The target is a DUF5615 domain-containing protein from Alphaproteobacteria.

Target sequence: MTATRLRLSLVLDEGVPVSVGKAFQEAGHEVHWFNDVFTKGAPDPLVATVAQLNEWVLIALDGDMKQLAKSAGIGHRSFSKLSLIKLSCDETVAAARVRVCMSLIEHEWHNGVTNGADRCLFLEIGNSWIRSNR

Starting antibody Fv, numbered sequentially along each chain: VH: EVQLVQSGAEVKKPGESLKISCKGSGYFSPTDAFGWVRQMPGKGLEWMGIIFPAVEDTRYSPSFQGQVTISADKSITTAYLQWSSLKASDTAMYYCARVPFEFGGTFAYWGQGTLVTVSS VL: DIVMTQTPLSSPVTLGQPASISCRSSQSLVESYGDTNLSWLQQRPGQPPRLLIYKASNRASGVPDRFSGSGAGTDFTLKISRVEAEDVGVYYCMQSYKGYFTFGGGTKVEIK

In silico complex, binder last:
């Protein structure tokens, strides 16, 4: 059997451009679309809970999702194991930014998984920058 | 088959408390929500609020914020609508509905309704 | 807060003839992925509402094909191609944009 690279499984938060999901699919990763999993307007804690339980990387636009991921939890929930990529770039360039950052995303995921990290990814992608919040 | 069964009709006096229920059976995704809708006699439908029972997160119509409490049981199969102090103007039919993701987040399945009559 | 305006308020129709109900939203109901968050409900006399149409044009399970929905953006139409006696009732449009909900005022369909 030939070795296979680690594949990411991701879920897109509401409002993330379709082109971002397609960028991950083009790179060979699994994408779960918001409307295939959640009722419209699903609250951030529900989205975060499902993503964490399924070990999906959550792609989000909303800074409230980043704050939720950093908090000690609300209502007996902890999101310390939630992997997140927050898009802080313009939506019109988000797919391009993801493609440019894909090798780094894959590298961080691989390292987190193989080192047994609680949270494998915690990235923020801006128009011209990328930040790890781990 | 998806079904929603609501608690029976209620006759109450102003100032009394009330909690009515809506129990779902059949397939139920943890990501589904329950909605509550009021219909005053001879009037149209009014959205009261929605609850995502898996995380017990509620969202109210501005007209009903602070007027009622929506909750769910821990098993996520039953939603509740509650008043701490009923008014005569609360006399209405109350419907629950289930909001699955499959239909674009709309009220896809409806309970039979609970008639609440508040009179002195 | 999105306002939904239905016309007409009442639609008396001869049996077997078509009926058309209009719904207008105060803003576009199109969200991510291009979906339109507009539904149509039917409430027969003495019964709870039932879903007829979702995402503007998709018939719910068990809904006869004489019911069709159309429209995009802010203007929507429910059509009944040949009204039957069982179609008597009140029809509501409903928006579900970003997890908030508003009903139209309702349109009563009755046989004249």
């Amino acid at each position: 059997m030939t070795a296979t690279r680690l594949r990411l499984s991701l879920v897109l938060d509401e409002g993330v451009p379709v082109s971002v999901g397609k960028a991950f699919q083009e790179a060979g990763h699994e994408v779960h679309w918001f409307n295939d999993v959640f009722t419209k307007g699903a609250p951030d804690p529900l989205v975060a809970t499902v993503a964490q339980l399924n070990e999906w990387v959550l792609i989000a636009l909303d800074g409230d999702m980043k704050q939720l991921a950093k908090s000690a939890g609300i209502g007996h929930r902890s999101f310390s194991k939630l992997s997140l990529i927050k898009l802080s770039c313009d939506e019109t360039v988000a797919a391009a930014r993801v493609r440019v950052c894909m090798s780094l995303i894959e590298h961080e995921w691989h390292n987190g998984v193989t080192n047994g990290a609680d949270r494998c990814l915690f990235l923020e992608i801006g128009n011209s920058w990328i930040r790890s919040n781990r | 088959e998806v079904q929603l069964v609501q608690s029976g009709a209620e006759v109450k006096k102003p100032g009394e408390s009330l909690k009515i229920s809506c129990k779902g059976s059949g397939y139920f995704s943890p990501t589904d929500a329950f909605g509550w809708v009021r219909q005053m006699p001879g009037k149209g439908l009014e959205w009261m609020g929605i609850i995502f029972p898996a995380v017990e997160d509620t969202r109210y119509s501005p007209s009903f914020q602070g007027q009622v409490t929506i909750s769910a049981d821990k098993s996520i199969t039953t939603a509740y609508l509650q008043w701490s102090s009923l008014k005569a103007s609360d006399t209405a039919m109350y419907y629950c509905a289930r909001v699955p993701f499959e239909f674009g987040g709309t009220f896809a399945y409806w309970g039979q309704g609970t008639l609440v009559t508040v009179s002195s | 807060d999105i306002v939904m305006t239905q016309t007409p308020l009442s639609s008396p129709v001869t049996l077997g003839q078509p009926a058309s109900i209009s719904c207008r939203s105060s803003q576009s109901l199109v969200e991510s992925y291009g979906d339109t968050n507009l539904s149509w409900l039917q409430q027969r006399p003495g019964q709870p509402p039932r879903l007829l149409i979702y995402k503007a044009s998709n018939r719910a399970s068990g809904v006869p094909d004489r019911f069709s929905g159309s429209g995009a953006g802010t203007d929507f139409t429910l059509k009944i191609s040949r009204v039957e006696a069982e179609d008597v009732g009140v029809y509501y449009c409903m928006q579900s944009y970003k997890g908030y909900f508003t009903f139209g005022g309702g349109t009563k369909v009755e046989i004249k």

Every structure and every effect on binding here is computed rather than measured.

## Candidate 1: heavy-chain F52W

We begin with heavy-chain F52W in CDR-H2, which makes a better predicted binder and becomes the current lead. Phenylalanine rests against target Thr39, Ala42, Pro43 and Leu46. Tryptophan keeps the last three contacts, reaches Gly41 and hydrogen-bonds to Thr39, which loses its bond to the heavy-chain Val99 backbone. The larger ring and its NH donor may help here.

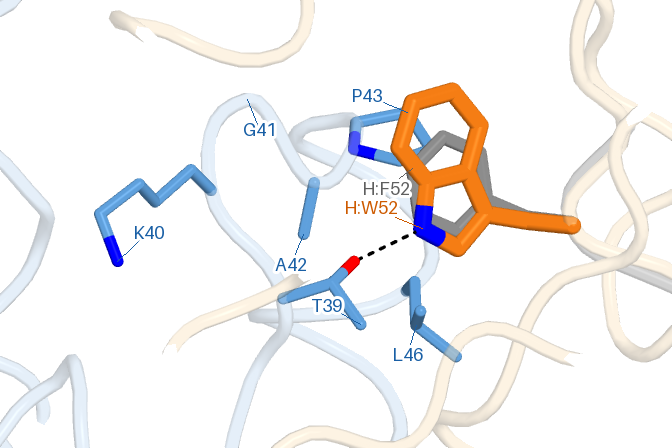
Heavy-chain F52W, old side chain gray and new orange, with target Thr39, Pro43, Leu46 and their neighbours in blue. The close-ups each come from a single predicted structure, whose polar contacts are dashed; the text follows the consensus of the predictions, so the two can differ.

## Candidate 2: heavy-chain R59M

In the same loop, heavy-chain R59M brings a large predicted loss and is dropped. Arginine donates a hydrogen bond to the backbone of target Gly41, which methionine cannot do. But the variant has no reliable modelled placement, so we cannot pin the loss on that bond.

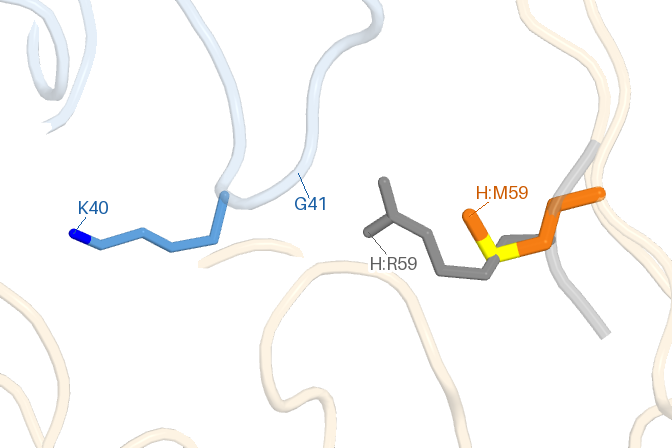
Heavy-chain R59M beside target Lys40 and Gly41.

## Candidate 3: light-chain G99Q

Light-chain G99Q, in CDR-L3, scores far below the current lead. Glycine just grazes target Lys40 and Gly41, and with glutamine the complex cannot be modelled with confidence. Perhaps there is too little room, or the loop needs glycine's flexibility.

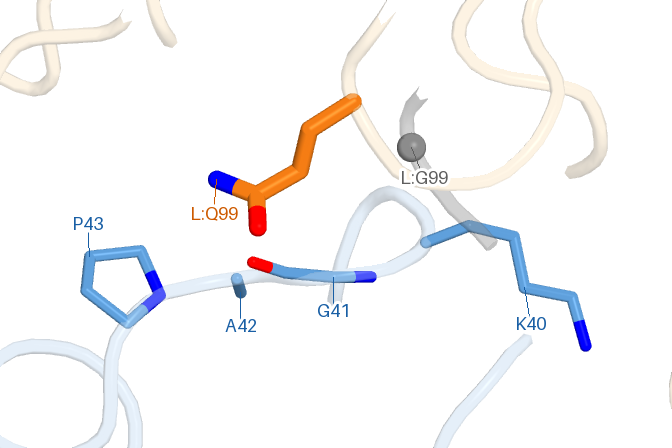
Light-chain G99Q with target Lys40 through Pro43.

## Candidate 4: heavy-chain G104Q

With heavy-chain G104Q in CDR-H3, the modelled interaction gets much weaker, so glycine stays. It makes only faint contact with target Lys40. The glutamine variant's placement is uncertain, leaving crowding or a distorted loop as guesses.

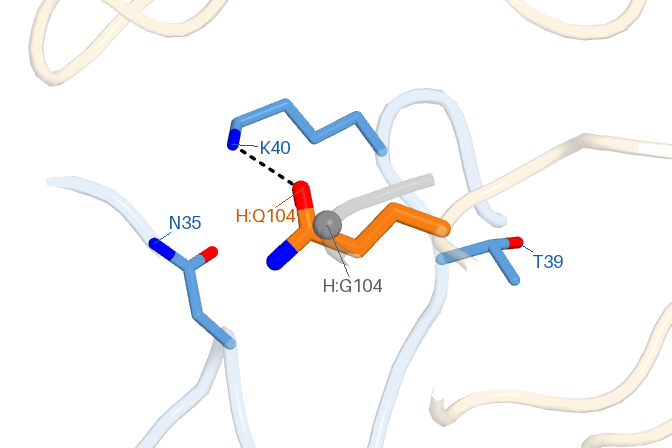
Heavy-chain G104Q near target Asn35, Thr39 and Lys40.

## Candidate 5: light-chain E31D

Light-chain E31D in CDR-L1 gives a predicted gain, and we carry it forward. Both acids form a salt bridge with target Lys40 and a hydrogen bond with target Asn35. Glutamate, however, also comes close to the negative charge of target Glu14. The shorter aspartate probably eases that repulsion while keeping the attraction. Light-chain Asp35 also picks up a hydrogen bond to target Asn35.

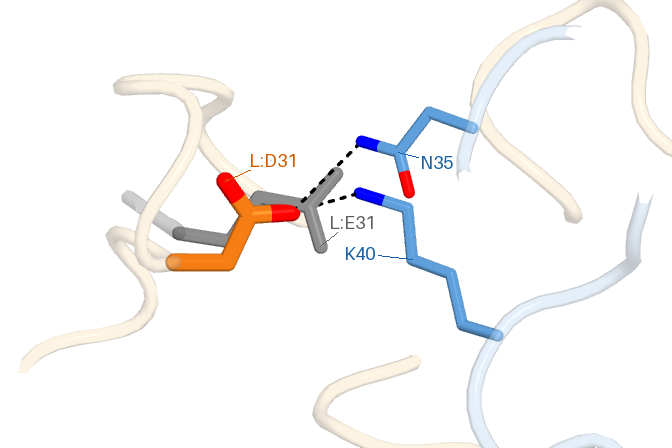
Light-chain E31D with target Asn35 and Lys40.

## Candidate 6: heavy-chain V99T

Heavy-chain V99T, in CDR-H3, makes a far poorer predicted binder and is set aside. Either residue only brushes target Thr39. New contacts even appear elsewhere, including hydrogen bonds from the heavy-chain Ala54 backbone to target Arg77 and between the backbones of light-chain Gly99 and target Lys40. The contacts do not explain this loss.

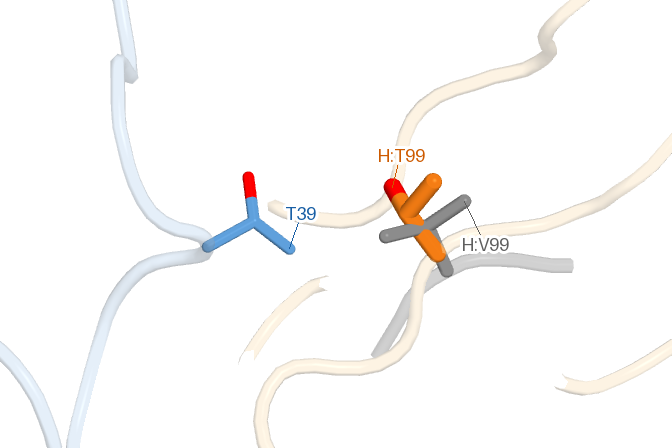
Heavy-chain V99T next to target Thr39.

## Candidate 7: light-chain N37Y

Light-chain N37Y in CDR-L1 scores about level with the current lead, which stands. Asparagine lies against target Lys40 and hydrogen-bonds to it. Tyrosine keeps the packing but bonds to target Asn35 instead. Meanwhile, light-chain Gly99 gains a backbone bond to target Lys40, and light-chain Tyr33 loses its packing against target Phe34. These exchanges may cancel out.

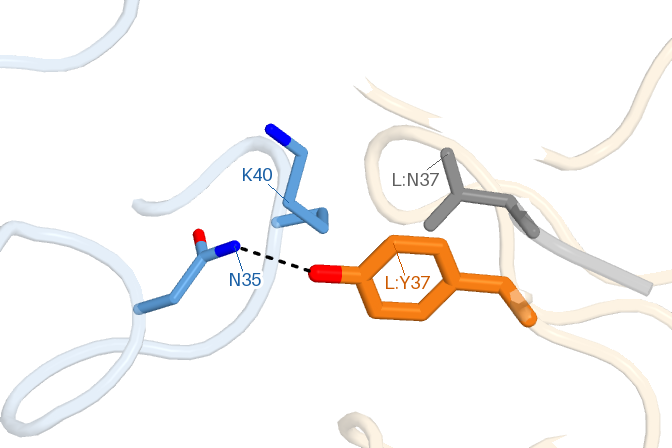
Light-chain N37Y beside target Asn35 and Lys40.

## Candidate 8: heavy-chain T31V+W52Y

The modelled interaction gets weaker with heavy-chain T31V+W52Y, and neither edit is kept. In CDR-H1, valine gives up threonine's hydrogen bond to the target Val37 backbone, stays against Phe38 and reaches Leu46. Tyrosine replaces tryptophan's bond to target Thr39 with one to the Lys40 backbone and loses touch with Gly41. Either edit, or both, could be responsible.

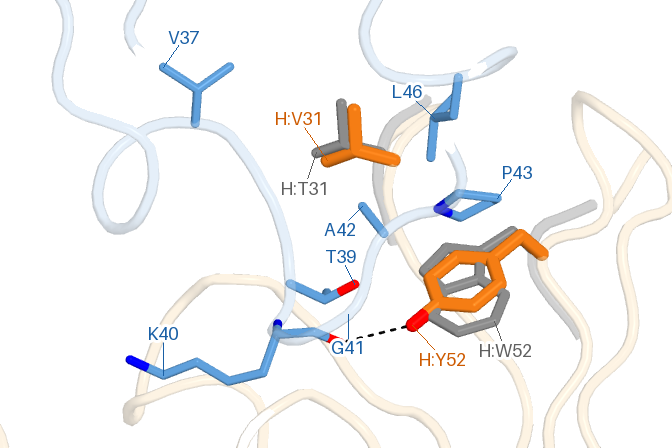
Heavy-chain T31V+W52Y with target Val37, Thr39 through Pro43, and Leu46.

## Candidate 9: light-chain N37F

Light-chain N37F scores above the current lead and takes its place. Phenylalanine loses asparagine's hydrogen bond to target Lys40 but still lies against that residue. Lysine has a long hydrocarbon stem, which plausibly suits a nonpolar ring. Tyrosine offers a ring without the gain, so its hydroxyl may carry an offsetting cost.

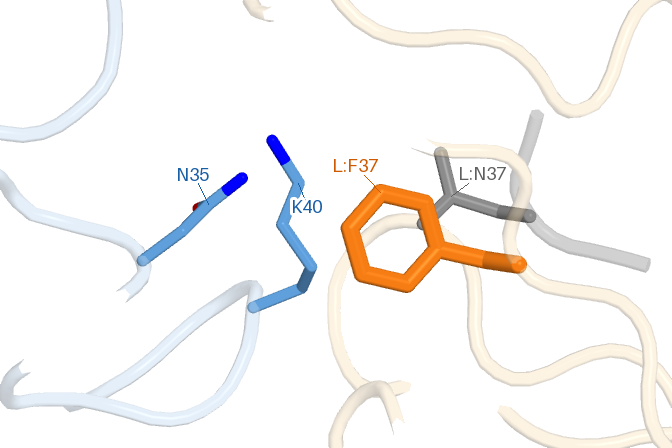
Light-chain N37F with target Asn35 and Lys40.

## Candidate 10: heavy-chain W52F

Heavy-chain W52F, reversing our first edit, leaves predicted binding about the same, and tryptophan stays. The hydrogen bond to target Thr39 disappears, while both rings cover Ala42, Pro43 and Leu46. Tryptophan's earlier advantage therefore seems to depend on the rest of the antibody, which now carries two light-chain edits.

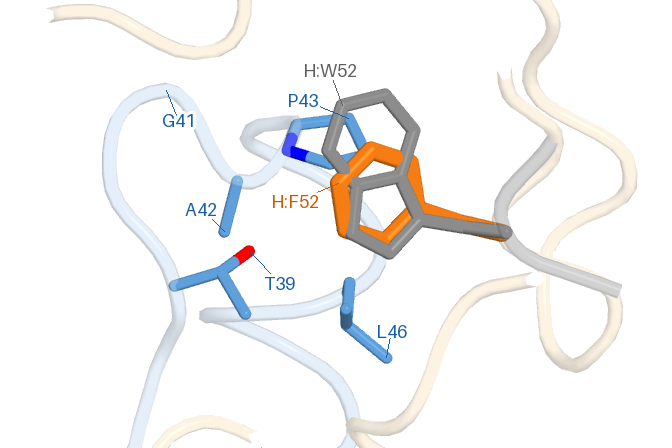
Heavy-chain W52F among target Thr39, Gly41, Ala42, Pro43 and Leu46.

## Candidate 11: heavy-chain R59T

Heavy-chain R59T brings no clear predicted gain or loss and is not adopted. Threonine makes no consistent target contact, so the bond to target Gly41 goes, as does the one from heavy-chain Thr31 to target Val37. Arginine thus looks dispensable in this lead. The earlier loss may reflect methionine itself or the different background.

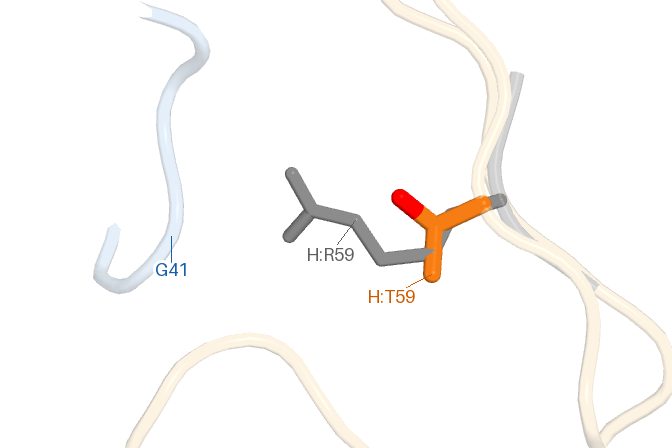
Heavy-chain R59T near target Gly41.

## Candidate 12: heavy-chain A54L + light-chain K98N

With heavy-chain A54L + light-chain K98N, the modelled interaction gets stronger, and both edits join the current lead. In CDR-H2, alanine hardly reaches target Leu46 and Arg77, whereas leucine settles against Leu46 and Thr49 on a target helix. In CDR-L3, lysine and asparagine alike only skim target Lys40 and Gly41. Added hydrophobic packing is a plausible explanation, but neither edit is tested alone, so the credit belongs to the pair.

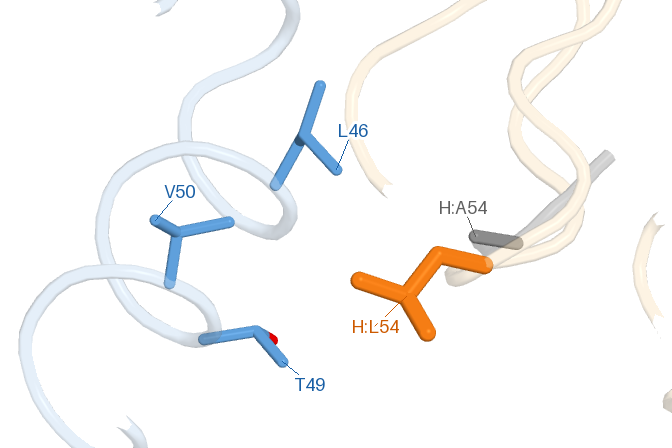
Heavy-chain A54L with target Leu46, Thr49 and Val50.

## Candidate 13: heavy-chain F101L

Heavy-chain F101L in CDR-H3 is a comparable predicted binder, so we retain phenylalanine. Leucine covers the same target residues, Asp36, Val37 and Phe38, and adds Thr39. Heavy-chain Thr31 shifts from target Phe38 to Leu46, and both it and heavy-chain Trp52 lose their hydrogen bonds to the target. A hydrophobic side chain apparently serves here without being aromatic.

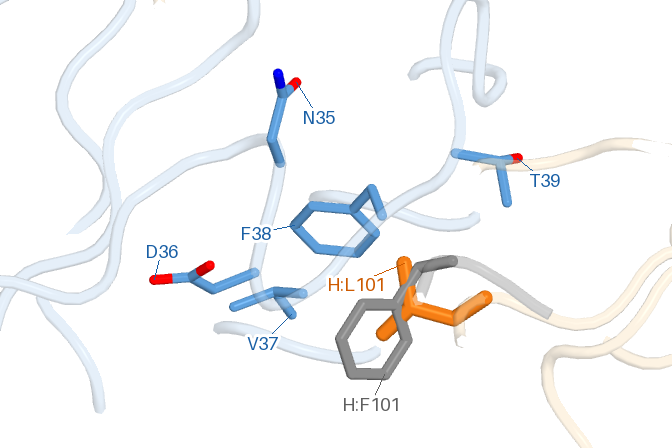
Heavy-chain F101L alongside target Asn35 through Thr39.

## Candidate 14: heavy-chain F101N + light-chain S96D

Heavy-chain F101N + light-chain S96D scores below the current lead and is discarded. Asparagine hydrogen-bonds to the backbones of target Asp36 and Val37 but no longer packs against Asp36. In CDR-L3, aspartate, like serine, scarcely meets target Lys40. Heavy-chain Thr31 loses its hydrogen bond, and light-chain Asp31 and Tyr33 lose some packing. The new bonds may not repay the cost of burying polar groups, though we cannot separate the two edits.

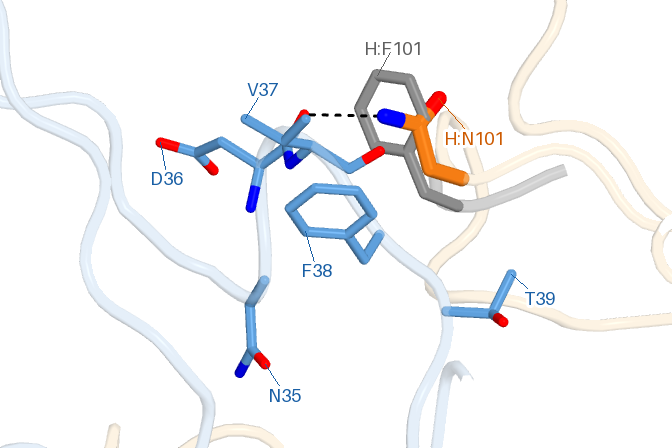
Heavy-chain F101N with target Asn35 through Thr39.

## Candidate 15: heavy-chain P30L

The modelled interaction holds steady with heavy-chain P30L in CDR-H1, and proline remains. Proline grazes target Leu46, and leucine adds only a glancing contact with target Leu53, probably too little to matter.

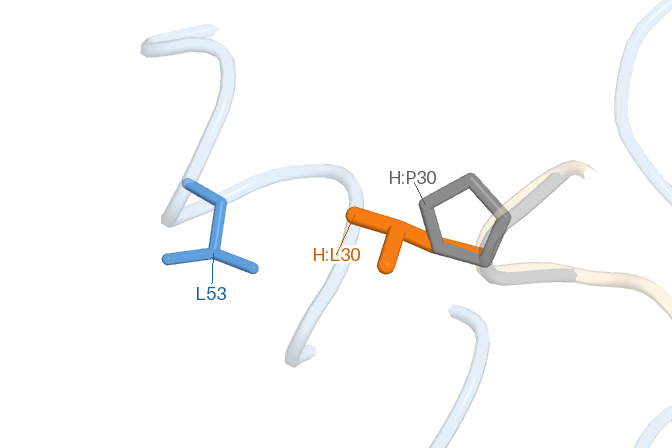
Heavy-chain P30L near target Leu53.

## What this target wants

The best design is candidate 12, a far better predicted binder than the start. It carries heavy-chain F52W+A54L and light-chain E31D+N37F+K98N.

Its sequence: VH: EVQLVQSGAEVKKPGESLKISCKGSGYFSPTDAFGWVRQMPGKGLEWMGIIWPLVEDTRYSPSFQGQVTISADKSITTAYLQWSSLKASDTAMYYCARVPFEFGGTFAYWGQGTLVTVSS VL: DIVMTQTPLSSPVTLGQPASISCRSSQSLVDSYGDTFLSWLQQRPGQPPRLLIYKASNRASGVPDRFSGSGAGTDFTLKISRVEAEDVGVYYCMQSYNGYFTFGGGTKVEIK

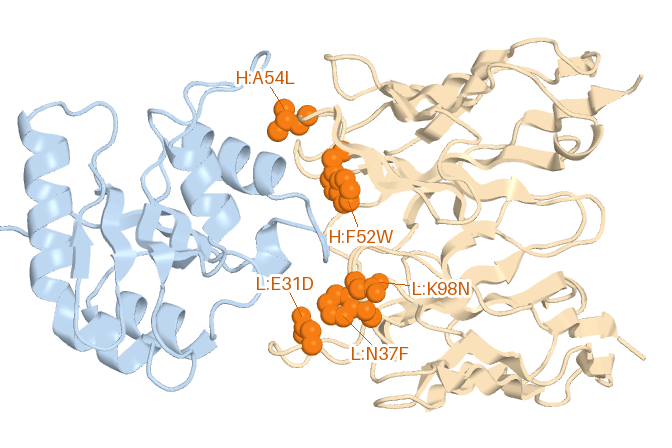
The whole final complex, target pale blue and binder pale orange, with side chains that differ from the start as orange spheres.

The predictions favor hydrophobic cover over target Ala42, Pro43 and the helix bearing Leu46. That means tryptophan or phenylalanine at heavy-chain 52, beside the unvaried Val55 and Leu54, the latter tested only together with light-chain Asn98. Against target Asp36 through Phe38, they favor phenylalanine or leucine at heavy-chain 101, with heavy-chain Thr31 supplying a backbone hydrogen bond to Val37.

Around target Lys40, they favor a short acid at light-chain 31 that stays clear of target Glu14, and a nonpolar ring at light-chain 37. Light-chain Tyr33 and Asp35, never varied, complete the patch around target Asn35.

The predictions argue against glutamine in place of light-chain Gly99 or heavy-chain Gly104, and against threonine in place of heavy-chain Val99, although these residues hardly contact the target. They also disfavor methionine at heavy-chain 59, where arginine or threonine serves, and the pairs heavy-chain T31V+W52Y and heavy-chain F101N + light-chain S96D.